# Reshaping a nanobody against a DUF493 protein

The target is a DUF493 domain-containing protein from Xanthomonadales.

Target sequence: MSAETGTDGESAQGLVFPSNHVLIAMGPADDEFRAGLLAALEQAGARRTEAAIDHRYSRTGRYQSVHVEVYVESREELEALYAVIKAHPGVVYRL

Starting nanobody, numbered sequentially along its chain: EVQLVESGGGLVQAGGSLRLSCVASGINISNNFLAWYRQPPGNERDWVATIVGGQTSYADSVKGRFTVSRDNAKNTLYLQMNSLEPEDTATYYCWDLMEEIWGQGTLVTVSS

Folding the sequences together gives this model.
């Protein structure tokens, strides 16, 4: 069964808006995945902060996590960016 | 020494609630891809829920009843399970994609 992103996952910390938020996406460990994800977020209007884009590889190097800090003014804006990540080719949600 | 240790399983009546915990040691989980899976008796391990960054996702069978969350200060992943049904009986495992490791599991039994 497919997953839905409609359930908000900020359960351990209440979010106050506006705020900076680190978006995290997992996918294949190649540069093209990372570049494509960044382009998709920019096309969707993401307002990146001055923080450097960061990425880390999984223990065996099969996957990477890409970390993008953005400034958001509302929950709706944040959820729209999550939807962009979920729709991006290669993003991993489960084994 | 990286470990994930689940706890909070037990016997509960249908309609009841449980909260599972997965305590991580040897790593900081605050930005990791974390998931809950479950293995019903005699069946394969099934995906339940994922949390990564601020995103959560759920299997259709648990949507609206289960909530995954993370407490970064305690380095702990949680699964709040409400409105439990006998079909939720399984061993529940947490999983970390970045470390590519599983916990040992915690048994949940839901009686009718």
């Amino acid at each position: 069964m497919s997953a839905e992103t409609g359930t908000d996952g900020e359960s351990a910390q209440g979010l106050v808006f506006p705020s900076n938020h680190v978006l995290i996406a997992m996918g294949p460990a190649d540069d093209e995945f990372r570049a494509g994800l960044l382009a998709a977020l920019e096309q969707a209007g993401a307002r990146r902060t001055e923080a450097a884009i960061d990425h880390r590889y999984s223990r065996t190097g099969r996957y990477q996590s890409v970390h993008v800090e953005v400034y958001v003014e509302s929950r709706e804006e944040l959820e729209a960016l999550y939807a962009v990540i979920k729709a991006h080719p290669g993003v991993v949600y489960r084994l | 020494e990286v470990q994930l240790v689940e706890s909070g399983g037990g016997l509960v009546q249908a309609g009841g609630s449980l909260r599972l915990s997965c305590v991580a040691s040897g790593i900081n989980i605050s930005n990791n891809f974390l998931a809950w899976y479950r293995q019903p008796p005699g069946n394969e391990r099934d995906w339940v829920a994922t949390i990564v960054g601020g995103q959560t996702s759920y299997a259709d069978s648990v949507k609206g009843r289960f909530t995954v969350s993370r407490d970064n200060a305690k380095n702990t992943l949680y699964l709040q399970m409400n409105s439990l049904e006998p079909e939720d009986t399984a061993t529940y495992y947490c999983w970390d994609l970045m470390e590519e490791i599983w916990g040992q599991g915690t048994l949940v039994t839901v009686s009718s």

All structures and binding effects here are computed, and however believable they look, none has been measured.

## Around CDR1 and CDR2

Q: What happens on swapping the nanobody's phenylalanine 33 to glycine and threonine 50 to aspartate?

A: Predicted binding holds steady, so the starting design remains the current lead. In CDR1, Phe33 rests against target Met26, Val92 and Tyr93, whereas glycine only grazes Met26. In CDR2, aspartate gives up Thr50's hydrogen bond to the target's Tyr93 backbone. The contacts don't explain why these losses are tolerated.

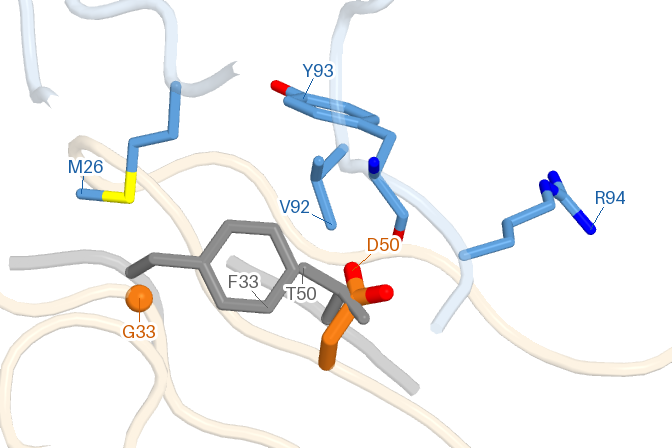
Phenylalanine 33 to glycine and threonine 50 to aspartate near target Met26, Val92, Tyr93 and Arg94, with old side chains gray, new ones orange and target residues blue. Dashes in these pictures mark polar contacts in a single prediction; the text counts only contacts that most of the models share.

Q: How about leucine 34 to methionine in CDR1?

A: No change in binding is predicted, and the swap is dropped. Neither side chain makes lasting contact with the target.

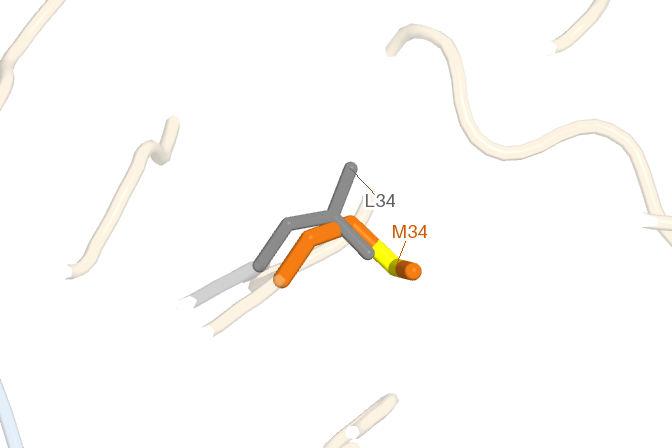
Leucine 34 to methionine, with no target residue close enough to show.

Q: What do asparagine 32 to aspartate and glutamine 55 to isoleucine do together?

A: They are predicted to boost binding, and this design becomes the current lead. At position 32, a hydrogen bond to target Arg56 becomes a salt bridge. Ile55 gives up glutamine's hydrogen bond to the target's Tyr82 backbone, but spreads its nonpolar contact from Tyr82 to Ile85 and Lys86. Either charge pairing or broader packing could account for the gain.

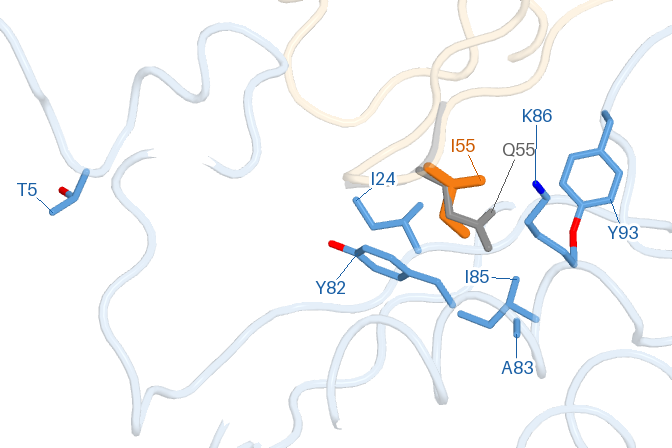
Glutamine 55 to isoleucine beside target Tyr82, Ile85, Lys86 and Tyr93.

Q: And asparagine 31 to lysine with glycine 54 to leucine?

A: This pair is predicted to diminish binding and is discarded. Lys31 has less contact with target Ile24 than asparagine does. Leu54 reaches target Leu15, but the neighboring Ile55 loses target Lys86, and framework Trp102 loses target Leu95. The new hydrophobic contact apparently cannot cover the losses.

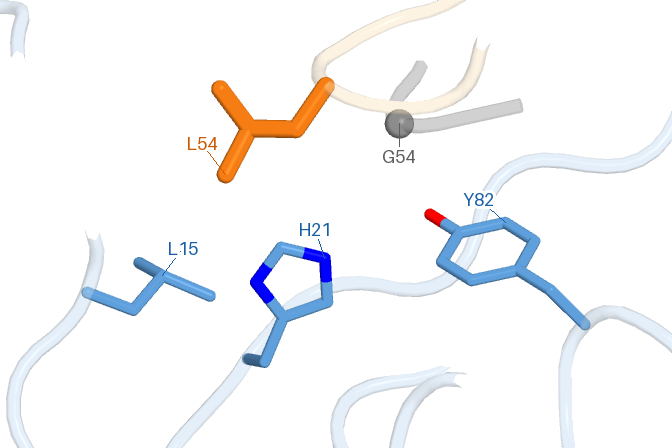
Glycine 54 to leucine near target Leu15, His21 and Tyr82.

Q: What comes of phenylalanine 33 to proline?

A: The swap is predicted to boost binding and joins the current lead. Proline keeps only target Met26 from phenylalanine's contacts. The nanobody shifts, its framework Tyr37 and Trp102 leave target Leu95, and its CDR3 Glu99 forms a salt bridge with target Arg56. A compact, rigid residue may let the loops settle into a better position.

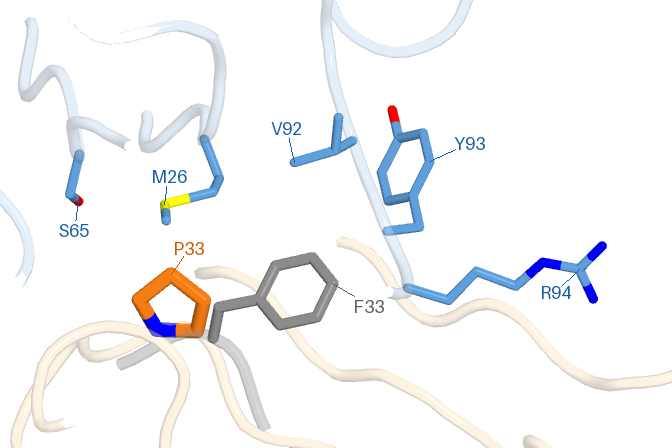
Phenylalanine 33 to proline among target Met26, Ser65, Val92 and Tyr93.

Q: How does glycine 54 to aspartate fare alongside isoleucine 55 to phenylalanine?

A: The design is predicted to diminish binding sharply, so neither swap stays. As the nanobody moves, Asp54 touches target Leu15 and hydrogen-bonds to His21. Phe55 keeps target Tyr82 and Tyr93 but loses Ile85 and Lys86. A flat ring may suit this helical surface less than a branched chain, though the aspartate could also be responsible.

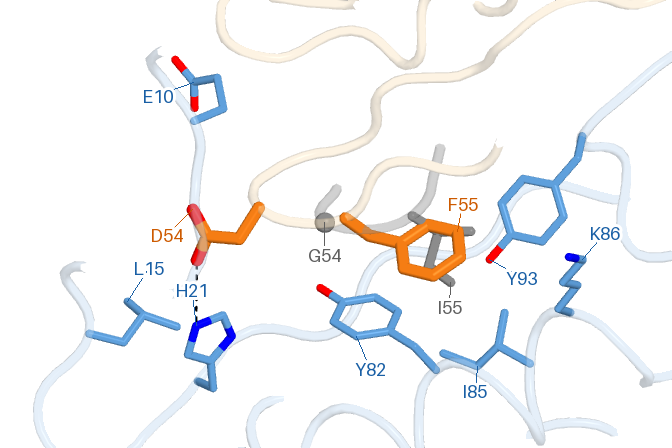
Glycine 54 to aspartate and isoleucine 55 to phenylalanine near target Leu15, His21, Tyr82 and Tyr93.

Q: What about threonine 50 to isoleucine plus glycine 54 to lysine?

A: Modelled binding is about the same, and the current lead stands. Ile50 cannot make threonine's hydrogen bond but lies against target Tyr93 and Leu95. Lys54 reaches target Thr7, His21 and Tyr82 and forms a backbone hydrogen bond with Asp8. In the shifted complex, CDR3 Met98 loses target Met26, so gains and losses may cancel.

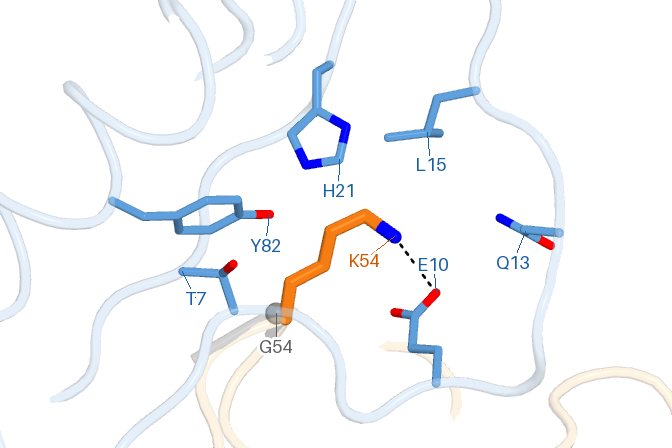
Glycine 54 to lysine near target Thr7, His21 and Tyr82.

## The CDR2 and CDR3 contacts

Q: What follows from glycine 53 to asparagine and glutamate 100 to aspartate?

A: Together they are predicted to diminish binding greatly, and both are left behind. Asn53 gains a hydrogen bond to the target's Val22 backbone and firmer contact with Ile24. In CDR3, however, Asp100 loses glutamate's hydrogen bonds to the target's Ser58–Thr60 loop. The nanobody repositions, and its Glu99 loses the salt bridge to target Arg56. Aspartate may be too short, although its effect cannot be separated from asparagine's.

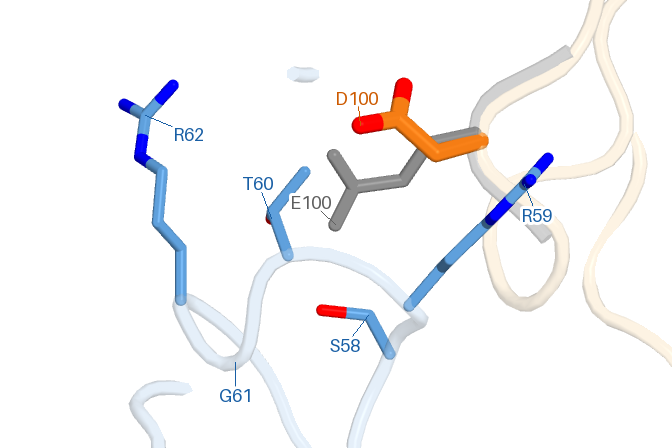
Glutamate 100 to aspartate beside target Ser58, Arg59 and Thr60.

Q: What does isoleucine 55 to glycine do on its own?

A: It is predicted to diminish binding, so isoleucine stays. Ile55 nestles against target Tyr82, Ile85, Lys86 and Tyr93, while glycine merely brushes Tyr82. The nanobody shifts, regaining framework contacts with target Leu95 but breaking the bridge from its Glu99 to target Arg56. This suggests that the side chain at 55 helps hold the whole arrangement in place.

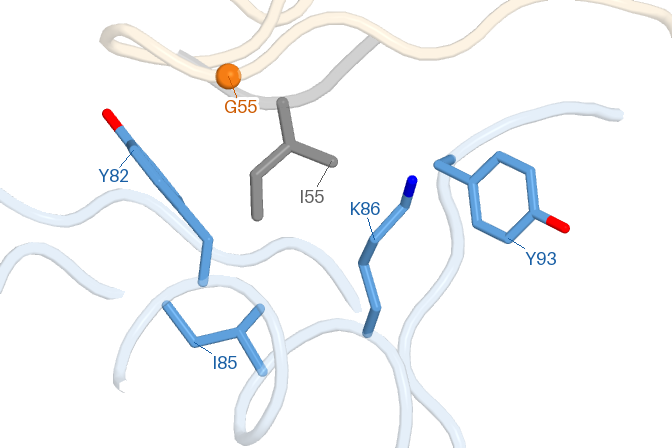
Isoleucine 55 to glycine facing target Tyr82, Ile85, Lys86 and Tyr93.

Q: How does serine 57 to lysine in CDR2 turn out?

A: This design is predicted to boost binding and takes over as the current lead. Serine scarcely reaches target Tyr93, but lysine lies against it, and a shift brings the nanobody's Val52 onto Tyr93 too. No salt bridge appears, so lysine's long hydrocarbon stem may matter more than its charge.

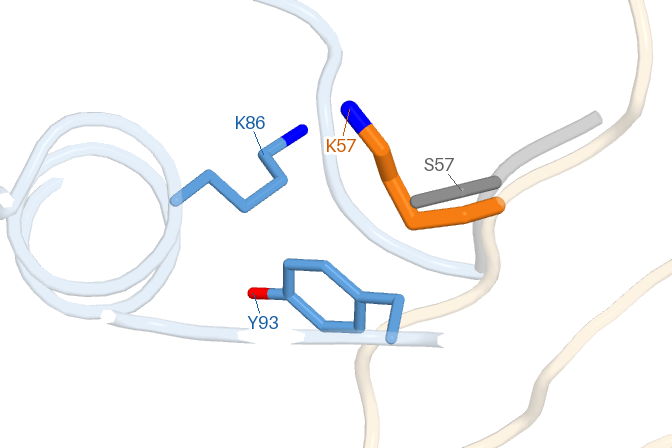
Serine 57 to lysine near target Lys86 and Tyr93.

## Facing the target's strands

Q: What is the effect of asparagine 31 to isoleucine with valine 52 to isoleucine?

A: The pair is predicted to boost binding, and both enter the current lead. Asn31 by now only skims the target, whereas Ile31 presses against target Ile24 and His67. Ile52 keeps valine's partners, target Ile24 and Tyr93, with an extra carbon. Fuller hydrophobic coverage is a plausible cause, though neither swap is tested alone.

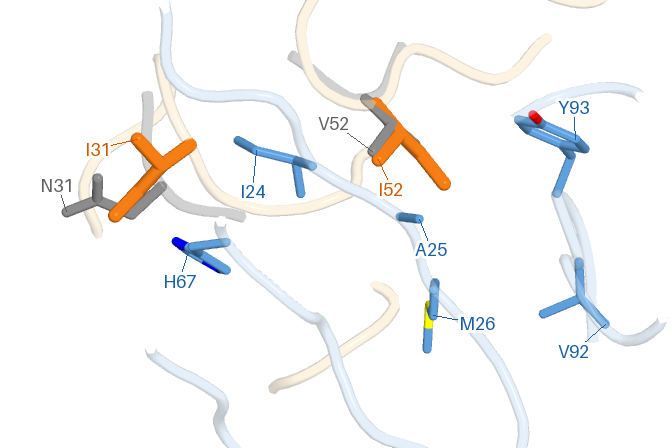
Asparagine 31 to isoleucine and valine 52 to isoleucine around target Ile24, His67 and Tyr93.

Q: And proline 33 to leucine with methionine 98 to leucine?

A: These are predicted to diminish binding and are not kept. Leu33 adds target Ile24 and Ser65 to proline's contact with Met26. Leu98 retains the backbone hydrogen bond to target Arg59 but loses Met26, Tyr57 and Gln64. Methionine's flexible, unbranched chain may follow this surface better, and removing proline may cost something too.

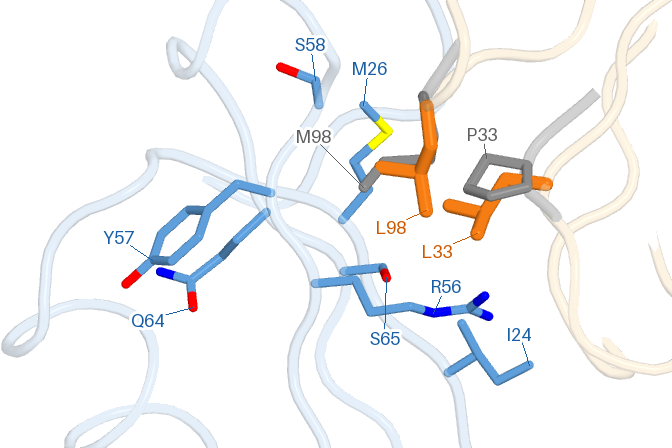
Proline 33 to leucine and methionine 98 to leucine near target Ile24, Met26, Tyr57 and Ser65.

## The edges of CDR1 and CDR2

Q: Does asparagine 28 to threonine matter?

A: Predicted binding is essentially unchanged, so asparagine remains. Neither residue engages the target steadily. The nanobody's Ile31 slips off target Ile24 at no evident cost.

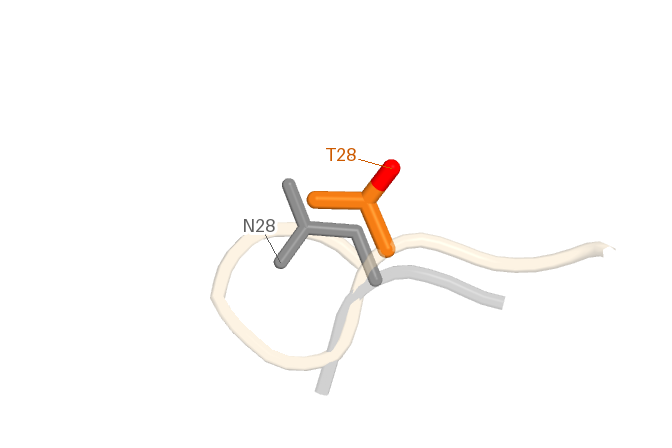
Asparagine 28 to threonine, with no target residue in range.

Q: What about isoleucine 29 to valine?

A: Here too the prediction stays level, and the current lead is unaltered. Position 29 has no stable target partner either way. Ile31 again loses target Ile24, suggesting that this contact is dispensable.

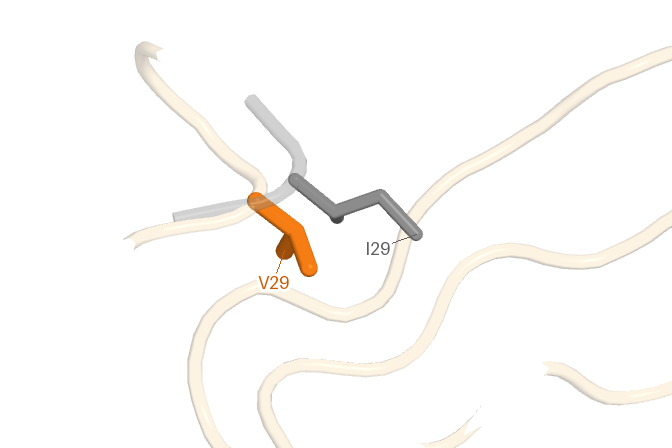
Isoleucine 29 to valine, with no target residue near enough to draw.

Q: How do serine 30 to leucine and isoleucine 55 to leucine perform?

A: The combination is predicted to diminish binding and is set aside. Leu30, like serine, hardly meets target Ile24, and Leu55 keeps all of isoleucine's partners. Ile31 leaves target Ile24, while framework Tyr37 gains a hydrogen bond to the target's Leu95 backbone. These contacts offer no clear explanation.

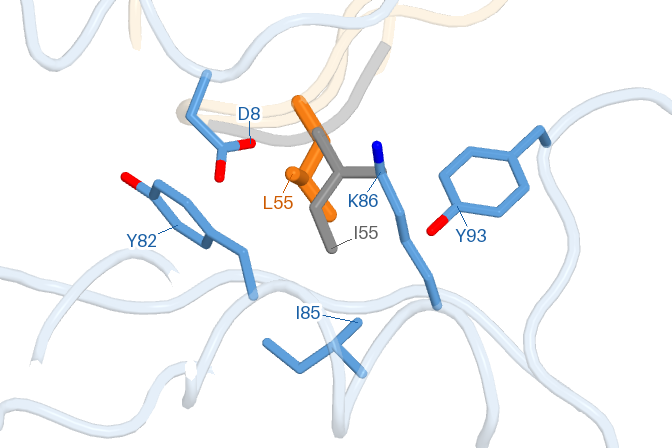
Isoleucine 55 to leucine beside target Tyr82, Ile85, Lys86 and Tyr93.

Q: What happens with threonine 50 to tyrosine?

A: This swap is predicted to diminish binding severely, so threonine stays. Tyrosine contacts target Tyr93 and Arg94 but loses the hydrogen bond to the Tyr93 backbone, and the nanobody's Ile55 comes off Tyr93. Earlier paired designs with aspartate or isoleucine here lose that bond without a predicted penalty, making the ring's bulk the likelier problem.

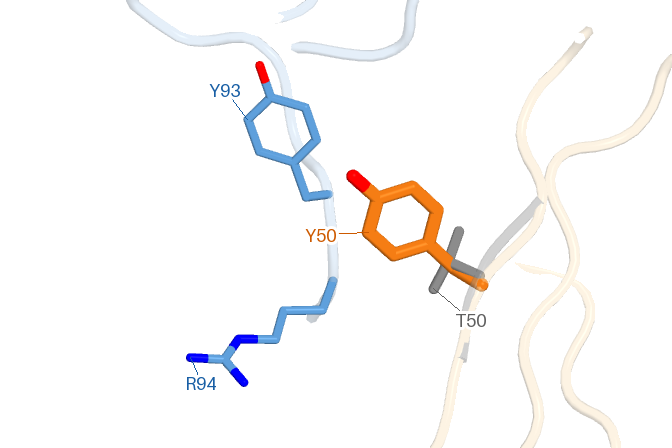
Threonine 50 to tyrosine against target Tyr93 and Arg94.

## The whole interface

The best design carries Ile31, Asp32, Pro33, Ile52, Ile55 and Lys57. It is predicted to bind far better than the starting nanobody, with a confidently modelled interface.

Final sequence: EVQLVESGGGLVQAGGSLRLSCVASGINISIDPLAWYRQPPGNERDWVATIIGGITKYADSVKGRFTVSRDNAKNTLYLQMNSLEPEDTATYYCWDLMEEIWGQGTLVTVSS

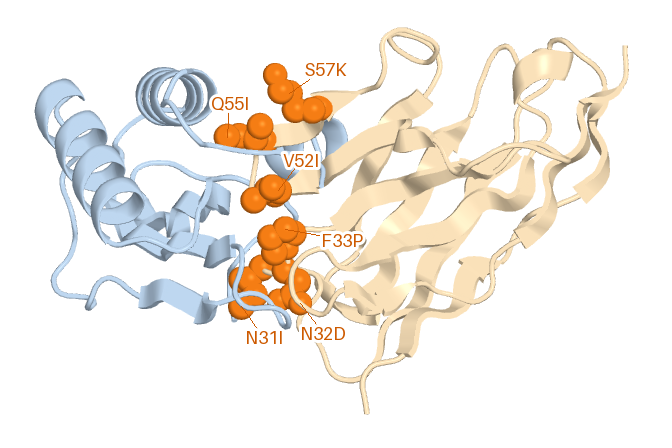
The final complex, with the target pale blue, the nanobody pale orange and the changed side chains as orange spheres.

The predictions favor a binder that covers target Ile24, Met26, Tyr93 and the Tyr82–Lys86 helical surface with mostly nonpolar side chains. On the nanobody, that means isoleucines at 31, 52 and 55, a compact proline at 33, a modest residue such as threonine at 50, and lysine's long stem at 57. They also favor acidic Asp32 and Glu99 opposite target Arg56, flexible Met98 along the target's strands, and Glu100 reaching its Arg59–Thr60 loop.

The clearest things to avoid are a bulky ring at nanobody position 50 and an empty space at 55. Paired swaps also argue for caution in shortening Glu100, replacing Met98 or Ile55, or adding side chains at Gly53 and Gly54, where new contacts bring no predicted gain.